# Reshaping a minibinder for a GyrI-like protein

The starting design is a 79-residue, two-helix minibinder against a GyrI-like domain-containing protein from an Ignavibacteriales bacterium.

Target sequence: MSQKIEIVDRDLQHTLEIRSQAAMMKMPAVIGAAFGKINNHMKEKQIACDFPPYVKYVNFSWDDAGGANKFFGYFRMLTYKWDMLIGFPVTNEQIGTGEIKSGKIEKGKYLQTLHKGPYRKVGETYKVLIAYMKENKLKAKNECLEIYLNDPDTTKQDDLETLVLIPLE

Starting design: KRNSREDLFYKYALQAFLHFVYFLLFILEQPLDDDDDDDDDDDDDDDDDDDDRAALRFMIFIVSLMVDYYEPLLKEMSQ

Folding the sequences together gives this model.
């Protein structure tokens, strides 16, 4: 199947989100707890949930992801605390409480691609994205957004779709 | 006794986590910048390339253990 890479202009999307920092081994617990807390908040406040949920990774380096710093990559991957924004879109701006913040997916230009298929093939998608940015000399922000478009309860793994967005400078 | 809503969010979290893990495996398995003469001119006292390769294998092993633990959980829940 073709992996279509596009540069798109996107409008602002309001969200409710939690910012968390976690080492790799804690990610399932941290991300799951964040989704649950935000969902409980939306139910309690009767906020209509606009699926799909997302995770946005921030404050990393695309150069490091391309293998530029091999001495620090191996050991730091076990102990490095990845900085994440975990959230749900909402139709209108909402006020959060506690660790749940009013967030947004910013208006702007994004490098975009759709990953269709099982998670074990996602590395190929990022390889194509990184090569595309390098070949086209794109200036990307050090952020990566994954939006999980279908319900994993009812979608076969080969049919899962994840929208990957890289905001451009 | 599963709460179906909690199961759904755990499935999203597992999906996100497994995306991240397979991205890391992909990065770790890319060839290092080589050169490679590890000893070119040498004289080494310490072979840094062997240490890097050992660290790489350890990271792949740890990440593979995490996949082996979490992947069946997601597959069992995807019906």
């Amino acid at each position: 199947m073709s992996q279509k890479i596009e540069i798109v202009d996107r409008d602002l999307q309001h969200t409710l989100e939690i910012r968390s920092q976690a080492a790799m081994m804690k990610m399932p617990a941290v991300i799951g707890a964040a989704f649950g807390k935000i969902n409980n908040h939306m139910k309690e406040k009767q906020i209509a949930c606009d699926f799909p949920p997302y995770v946005k990774y921030v404050n990393f380096s695309w150069d490091d992801a391309g293998g530029a710093n091999k001495f620090f990559g191996y050991f730091r991957m076990l102990t490095y605390k990845w900085d994440m924004l975990i959230g749900f879109p909402v139709t209108n701006e909402q006020i959060g409480t506690g660790e749940i913040k009013s967030g947004k997916i910013e208006k702007g230009k994004y490098l975009q691609t759709l990953h269709k298929g099982p998670y074990r093939k996602v590395g190929e998608t990022y390889k194509v994205l990184i090569a595309y940015m390098k070949e086209n000399k794109l200036k990307a922000k050090n952020e990566c957004l994954e939006i999980y478009l279908n319900d994993p309860d009812t979608t076969k793994q080969d049919d899962l779709e994840t929208l990957v967005l890289i905001p451009l400078e | 006794k599963r709460n179906s809503r909690e199961d759904l969010f755990y499935k999203y979290a597992l999906q996100a986590f497994l995306h991240f893990v397979y991205f890391l495996l992909f990065i770790l398995e890319q060839p290092l910048d080589d050169d490679d003469d590890d000893d070119d001119d040498d004289d080494d006292d310490d072979d840094d390339d062997d240490d890097d390769r050992a660290a790489l294998r350890f990271m792949i092993f740890i990440v593979s253990l995490m996949v082996d633990y979490y992947e069946p959980l997601l597959k069992e829940m995807s019906q």

Helix 1 supplies most of the interface, laying aromatic and aliphatic side chains against target residues such as F35, Y148, W82 and Y126. Helix 2 adds contacts around target M24, Y74 and Y119.

All structures and binding changes here are computational predictions, unconfirmed by experiment. Each mutant is built on the best design so far, called the reference, and compared with it.

## 1. L8→D/H19→F/F23→Y

Problem: What does L8→D/H19→F/F23→Y, all in helix 1, do to binding?

Solution: The mutant is expected to be a much weaker binder and is dropped. In the reference, binder L8 touches target P152, binder H19 hydrogen-bonds to target E146, and binder F23 meets target Y126. Phenylalanine cannot make that hydrogen bond, but the mutant has no reliable placement, so the cause stays open.

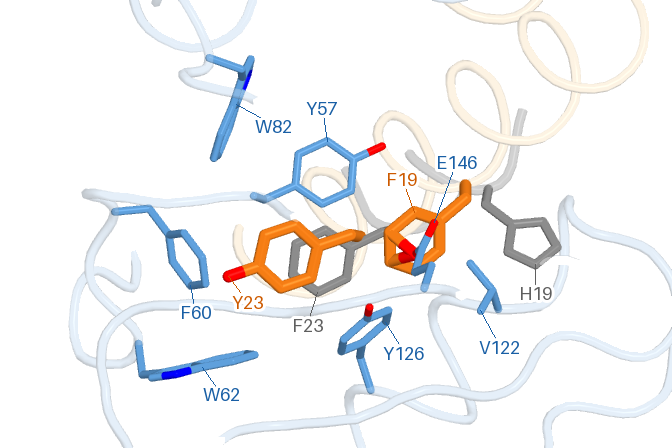
H19→F and F23→Y near target V122, Y126 and E146, with old side chains gray, new ones orange and target residues blue. Each close-up shows one of several predicted models, with close polar atoms joined by dashes; the text goes by what most predictions agree on, which may be fewer bonds.

## 2. F23→L/F58→E

Problem: How does replacing a phenylalanine in each helix, F23→L/F58→E, turn out?

Solution: The pair is predicted to be helpful and enters the reference. Binder L23 keeps target Y126 and adds target F60, suggesting that leucine fits well between the rings. Binder F58 only grazed target L78, and its replacement has no steady partner. Either mutation could be responsible.

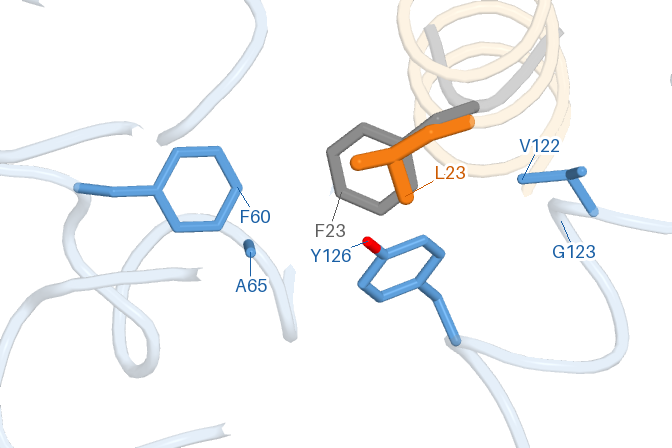
F23→L beside target F60 and Y126.

## 3. F20→Y

Problem: What happens when F20→Y adds a hydroxyl midway along helix 1?

Solution: It is predicted to be harmful, so F20 stays. Tyrosine gains a hydrogen bond to target W82 and contact with target M24, but loses target Y57. This largely nonpolar pocket may not repay the cost of stripping water from a hydroxyl.

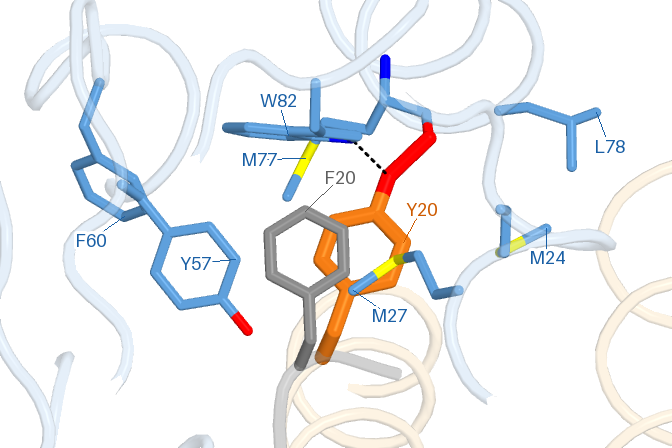
F20→Y among target M24, M27, Y57 and W82.

## 4. L74→S

Problem: Does L74→S, near the end of helix 2, matter?

Solution: The mutation is predicted to be harmless, with no clear gain, and the reference stands. Serine trades leucine's packing against target Y119 for a hydrogen bond to target Q157, plausibly an even exchange.

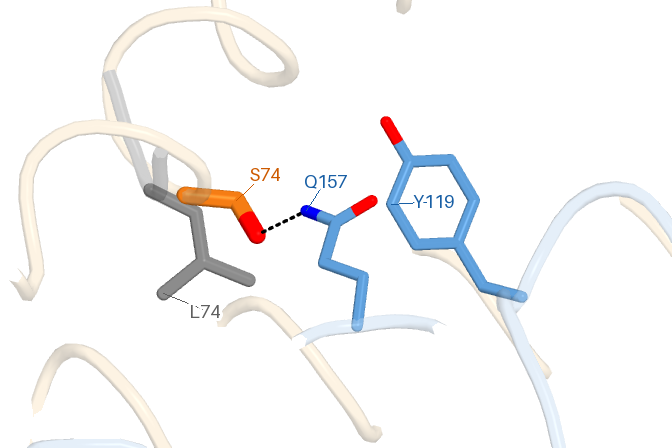
L74→S with target Y119 and Q157.

## 5. Y12→R/D33→K

Problem: What comes of adding positive charge to helix 1 with Y12→R/D33→K?

Solution: This mutant is expected to be a stronger binder and becomes the reference. Binder R12 retains tyrosine's contacts with target F35, P53 and P152, and hydrogen-bonds to the backbone of target Y148 and N150. Arginine's long stem and polar tip can do both jobs. Binder K33 has no lasting contact, though its share cannot be separated.

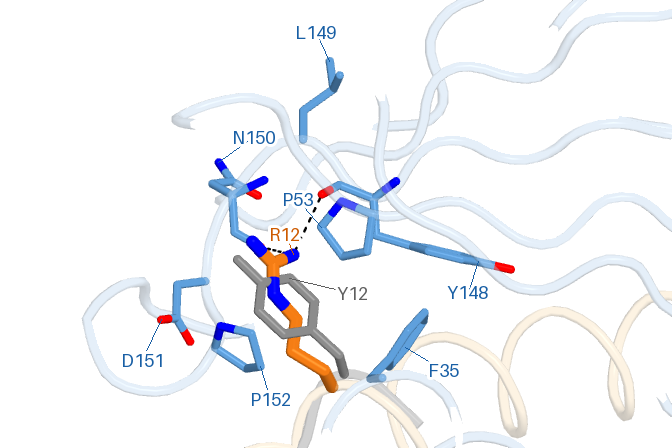
Y12→R near target F35, P53, Y148, N150 and P152.

## 6. R5→K/F26→Q

Problem: How does helix 1 respond to R5→K/F26→Q?

Solution: A weaker binder is expected, and neither mutation is kept. Binder F26 lies across target G123, Y126, K127 and I130, whereas glutamine reaches only Y126 and K127. Binder K5 leaves the like-charged target K43 and merely brushes target N39. The lost ring packing is a plausible cause.

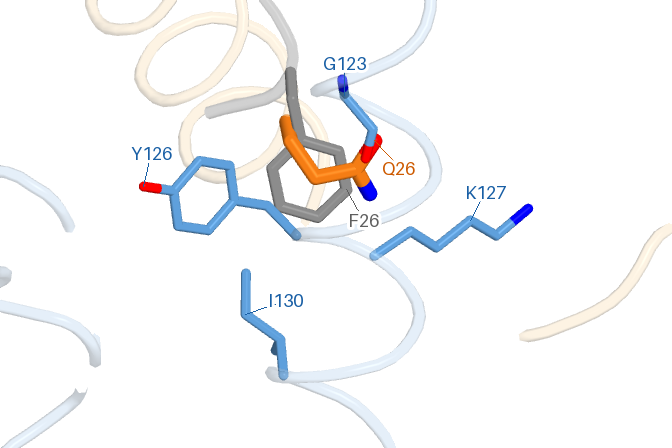
F26→Q against target G123, Y126, K127 and I130.

## 7. Y70→F

Problem: What if Y70→F removes a hydroxyl from helix 2?

Solution: The change is predicted to be helpful and is carried forward. The ring keeps target P28 and gains target M25, a nonpolar pair that probably suits phenylalanine better. The whole binder also shifts, and its R12 exchanges backbone hydrogen bonds for a salt bridge to target D151, so the benefit may not be purely local.

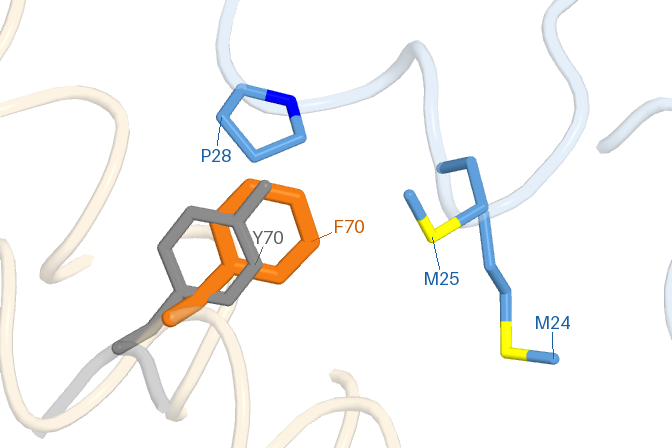
Y70→F beside target M24, M25 and P28.

## 8. L8→E/L23→N/F70→T

Problem: What is the effect of making both helices more polar with L8→E/L23→N/F70→T?

Solution: The set is predicted to be very harmful and is discarded. No trustworthy bound structure emerges. Binder L8 was only lightly engaged, but binder L23 lay against target F60 and Y126, and binder F70 against target M25 and P28. Small polar groups probably cover those patches poorly.

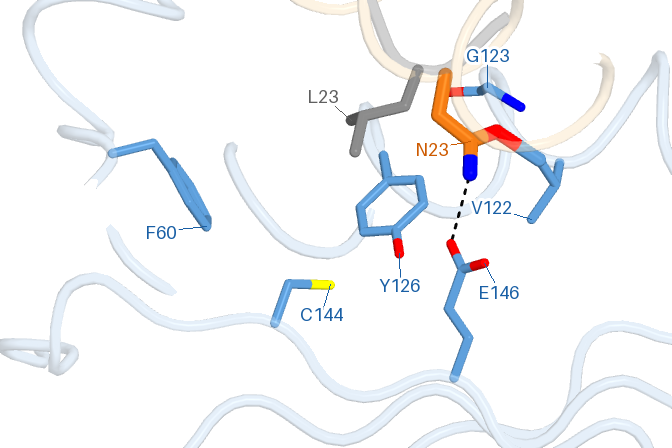
L23→N near target F60, Y126 and E146.

## 9. F20→W/D36→E/E71→D

Problem: How do a larger ring and two acid swaps, F20→W/D36→E/E71→D, fare?

Solution: The result is expected to be a far weaker binder, so the reference holds. The mutant cannot be placed with confidence. Tryptophan may crowd target M27, Y57 and W82, while the shorter binder D71 may miss the bonds glutamate made from helix 2 to target Y119 and R120. Binder D36 had no stable contact to lose.

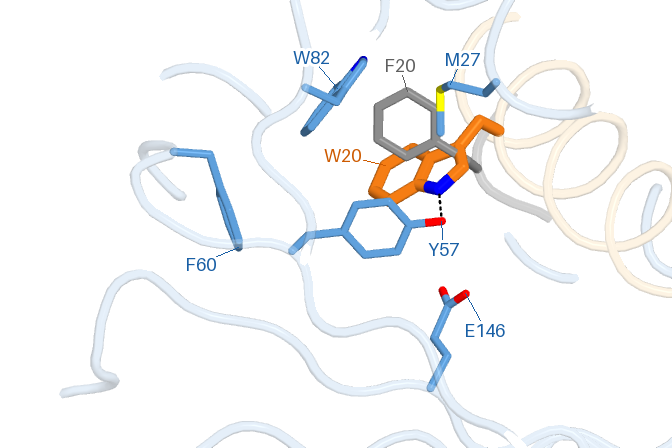
F20→W among target M27, Y57 and W82.

## 10. K11→L/D52→E

Problem: What follows from K11→L/D52→E, one mutation per helix?

Solution: Together they are predicted to be very harmful and are not kept. Binder L11 still touches target D153 but loses lysine's salt bridge to it, along with a hydrogen bond to the backbone of target P152. Binder E52 lets go of target F72. Chemically, losing the charge pair looks more costly.

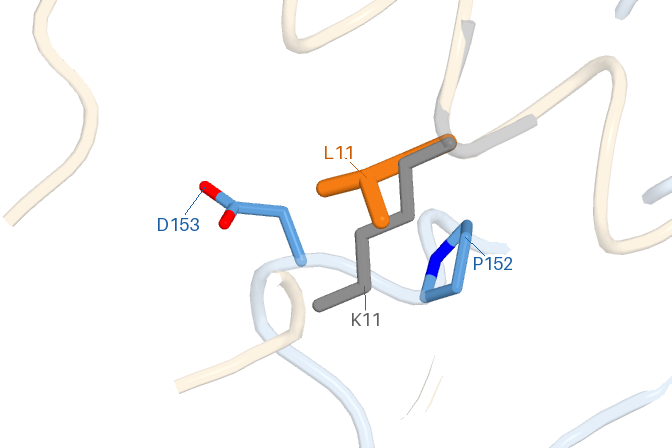
K11→L beside target P152 and D153.

## 11. M66→I/Y69→K

Problem: Where does M66→I/Y69→K, in helix 2, take the design?

Solution: It is expected to be a much weaker binder and is set aside. Both positions still touch target M25, but binder I66 loses target M24. Branched isoleucine and charged lysine may fit these methionines poorly, although the modest contact changes do not explain so large a drop.

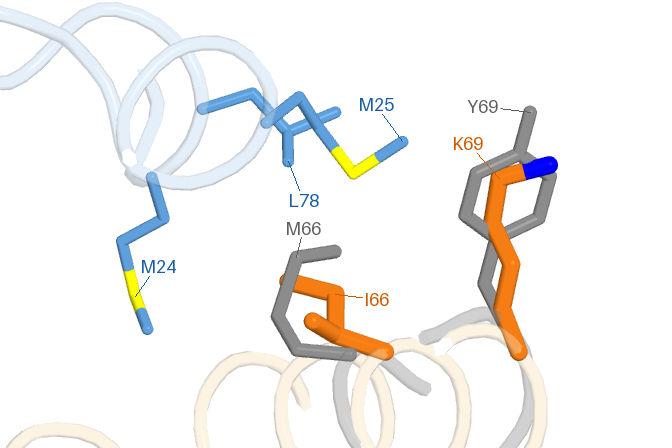
M66→I and Y69→K near target M24, M25 and L78.

## 12. D52→E

Problem: What does D52→E do alone?

Solution: It is predicted to be harmless, leaving the reference unchanged. Contact with target F72 disappears again, at no evident cost. That points to K11→L as the main liability in mutant 10.

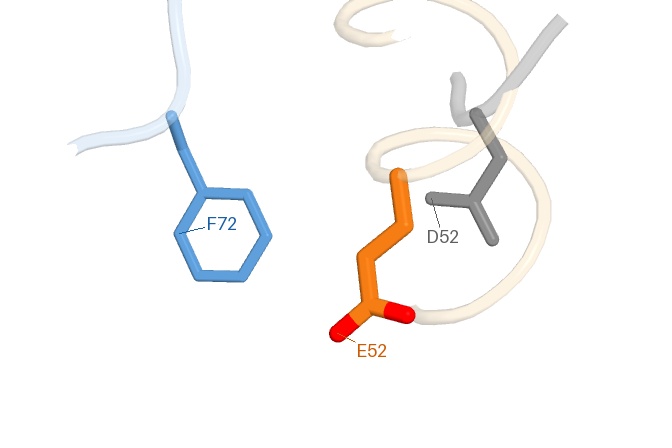
D52→E with target F72.

## 13. F9→D/P31→R/D47→E

Problem: How does F9→D/P31→R/D47→E, spanning both helices, compare?

Solution: The trio is predicted to be helpful and makes the new reference. Binder D9 stays against target F35 and hydrogen-bonds to target N39, suggesting a site with room for polarity. Binder R31 grazes the acidic target D63 and D64, and removing proline may free the backbone. Binder position 47 has no steady partner before or after. No mutation can be credited alone.

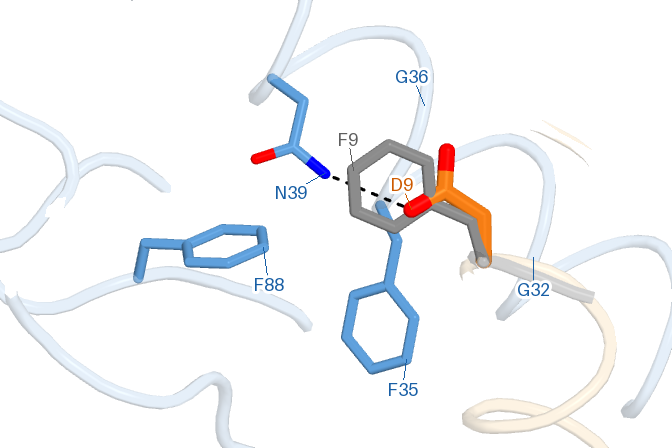
F9→D near target F35, G36 and N39.

## 14. R31→P/M66→V

Problem: What happens when R31→P/M66→V restores the proline and shortens a helix 2 side chain?

Solution: The mutant is expected to be a weaker binder and is dropped. Binder V66 still meets target M24 and M25. Proline gives up arginine's light contacts, while nearby binder I27 and L28 lose target W62 and A65, respectively. An altered backbone or valine's smaller bulk could account for the decline.

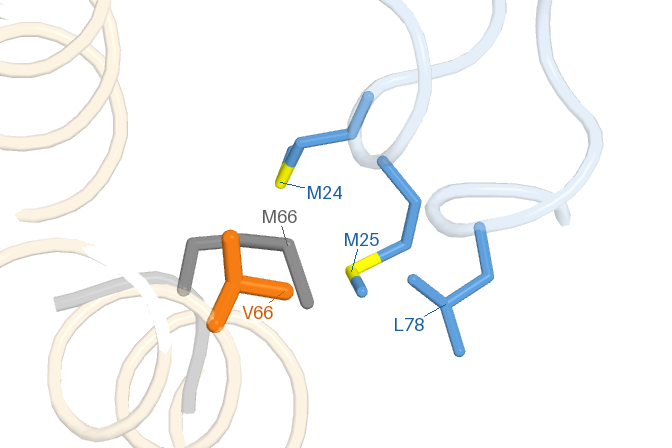
M66→V beside target M24, M25 and L78.

## 15. Y22→R/L24→R

Problem: What do two arginines in mid-helix 1, Y22→R/L24→R, bring?

Solution: They are predicted to be very harmful, and the reference stays. Binder R22 keeps tyrosine's partners but puts a positive charge beside target R120. Binder L24 rested on target W82, and arginine adds target M24 and M77 plus a hydrogen bond to the backbone of target D64. Repulsion and charge burial probably outweigh the additions.

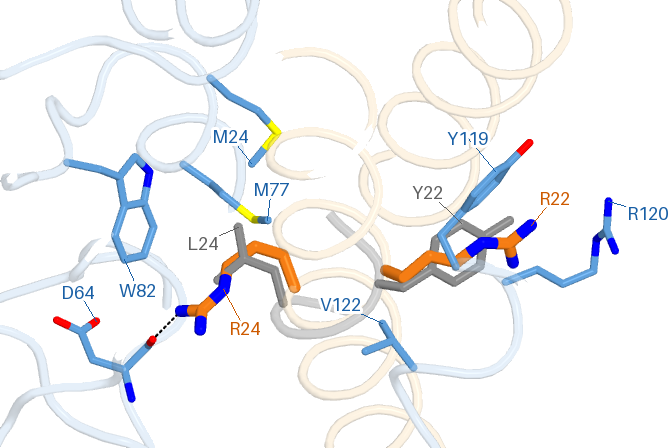
Y22→R and L24→R among target M24, D64, M77, W82, Y119 and R120.

## What this target wants

The best design is mutant 13, expected to be a much stronger binder than the start. It carries F9→D/Y12→R/F23→L/P31→R/D33→K/D47→E/F58→E/Y70→F.

Final design: KRNSREDLDYKRALQAFLHFVYLLLFILEQRLKDDDDDDDDDDDDDEDDDDDRAALREMIFIVSLMVDYFEPLLKEMSQ

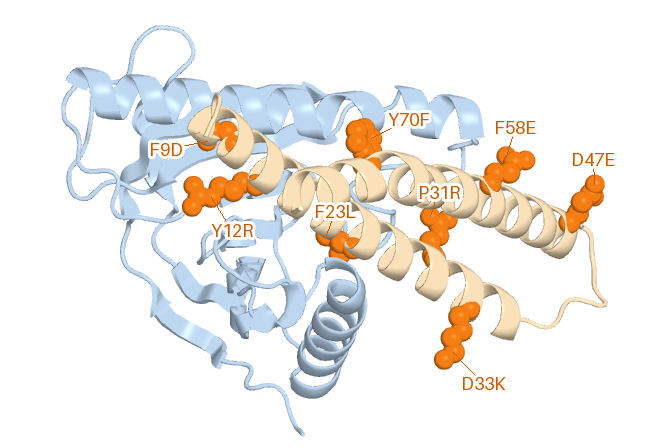
The final complex, with the target pale blue, the binder pale orange and side chains that differ from the start as orange spheres.

The predictions favor a nonpolar center. Binder F20 sits against target M27, Y57 and W82, binder L23 against target F60 and Y126, and binder F26 along the helix bearing that tyrosine. From helix 2, binder M66 and F70 cover target M24, M25 and P28. The case for phenylalanine over tyrosine at positions 20 and 70 is the clearest, since it rests on single mutations.

Around that center, the predictions favor polar groups with matching partners, especially binder K11 with target D153. The best model also keeps binder D9 by target N39, binder R12 by target F35, binder H19 by target E146 and T162, and binder E71 by target R120, though none is tested alone.

They disfavor a hydroxyl at binder position 20 and losing the charge at 11. Less certainly, because these mutations come in groups, they disfavor tryptophan at 20, arginine at 22 or 24, small polar residues at 23, 26 or 70, proline at 31, and isoleucine or valine at 66.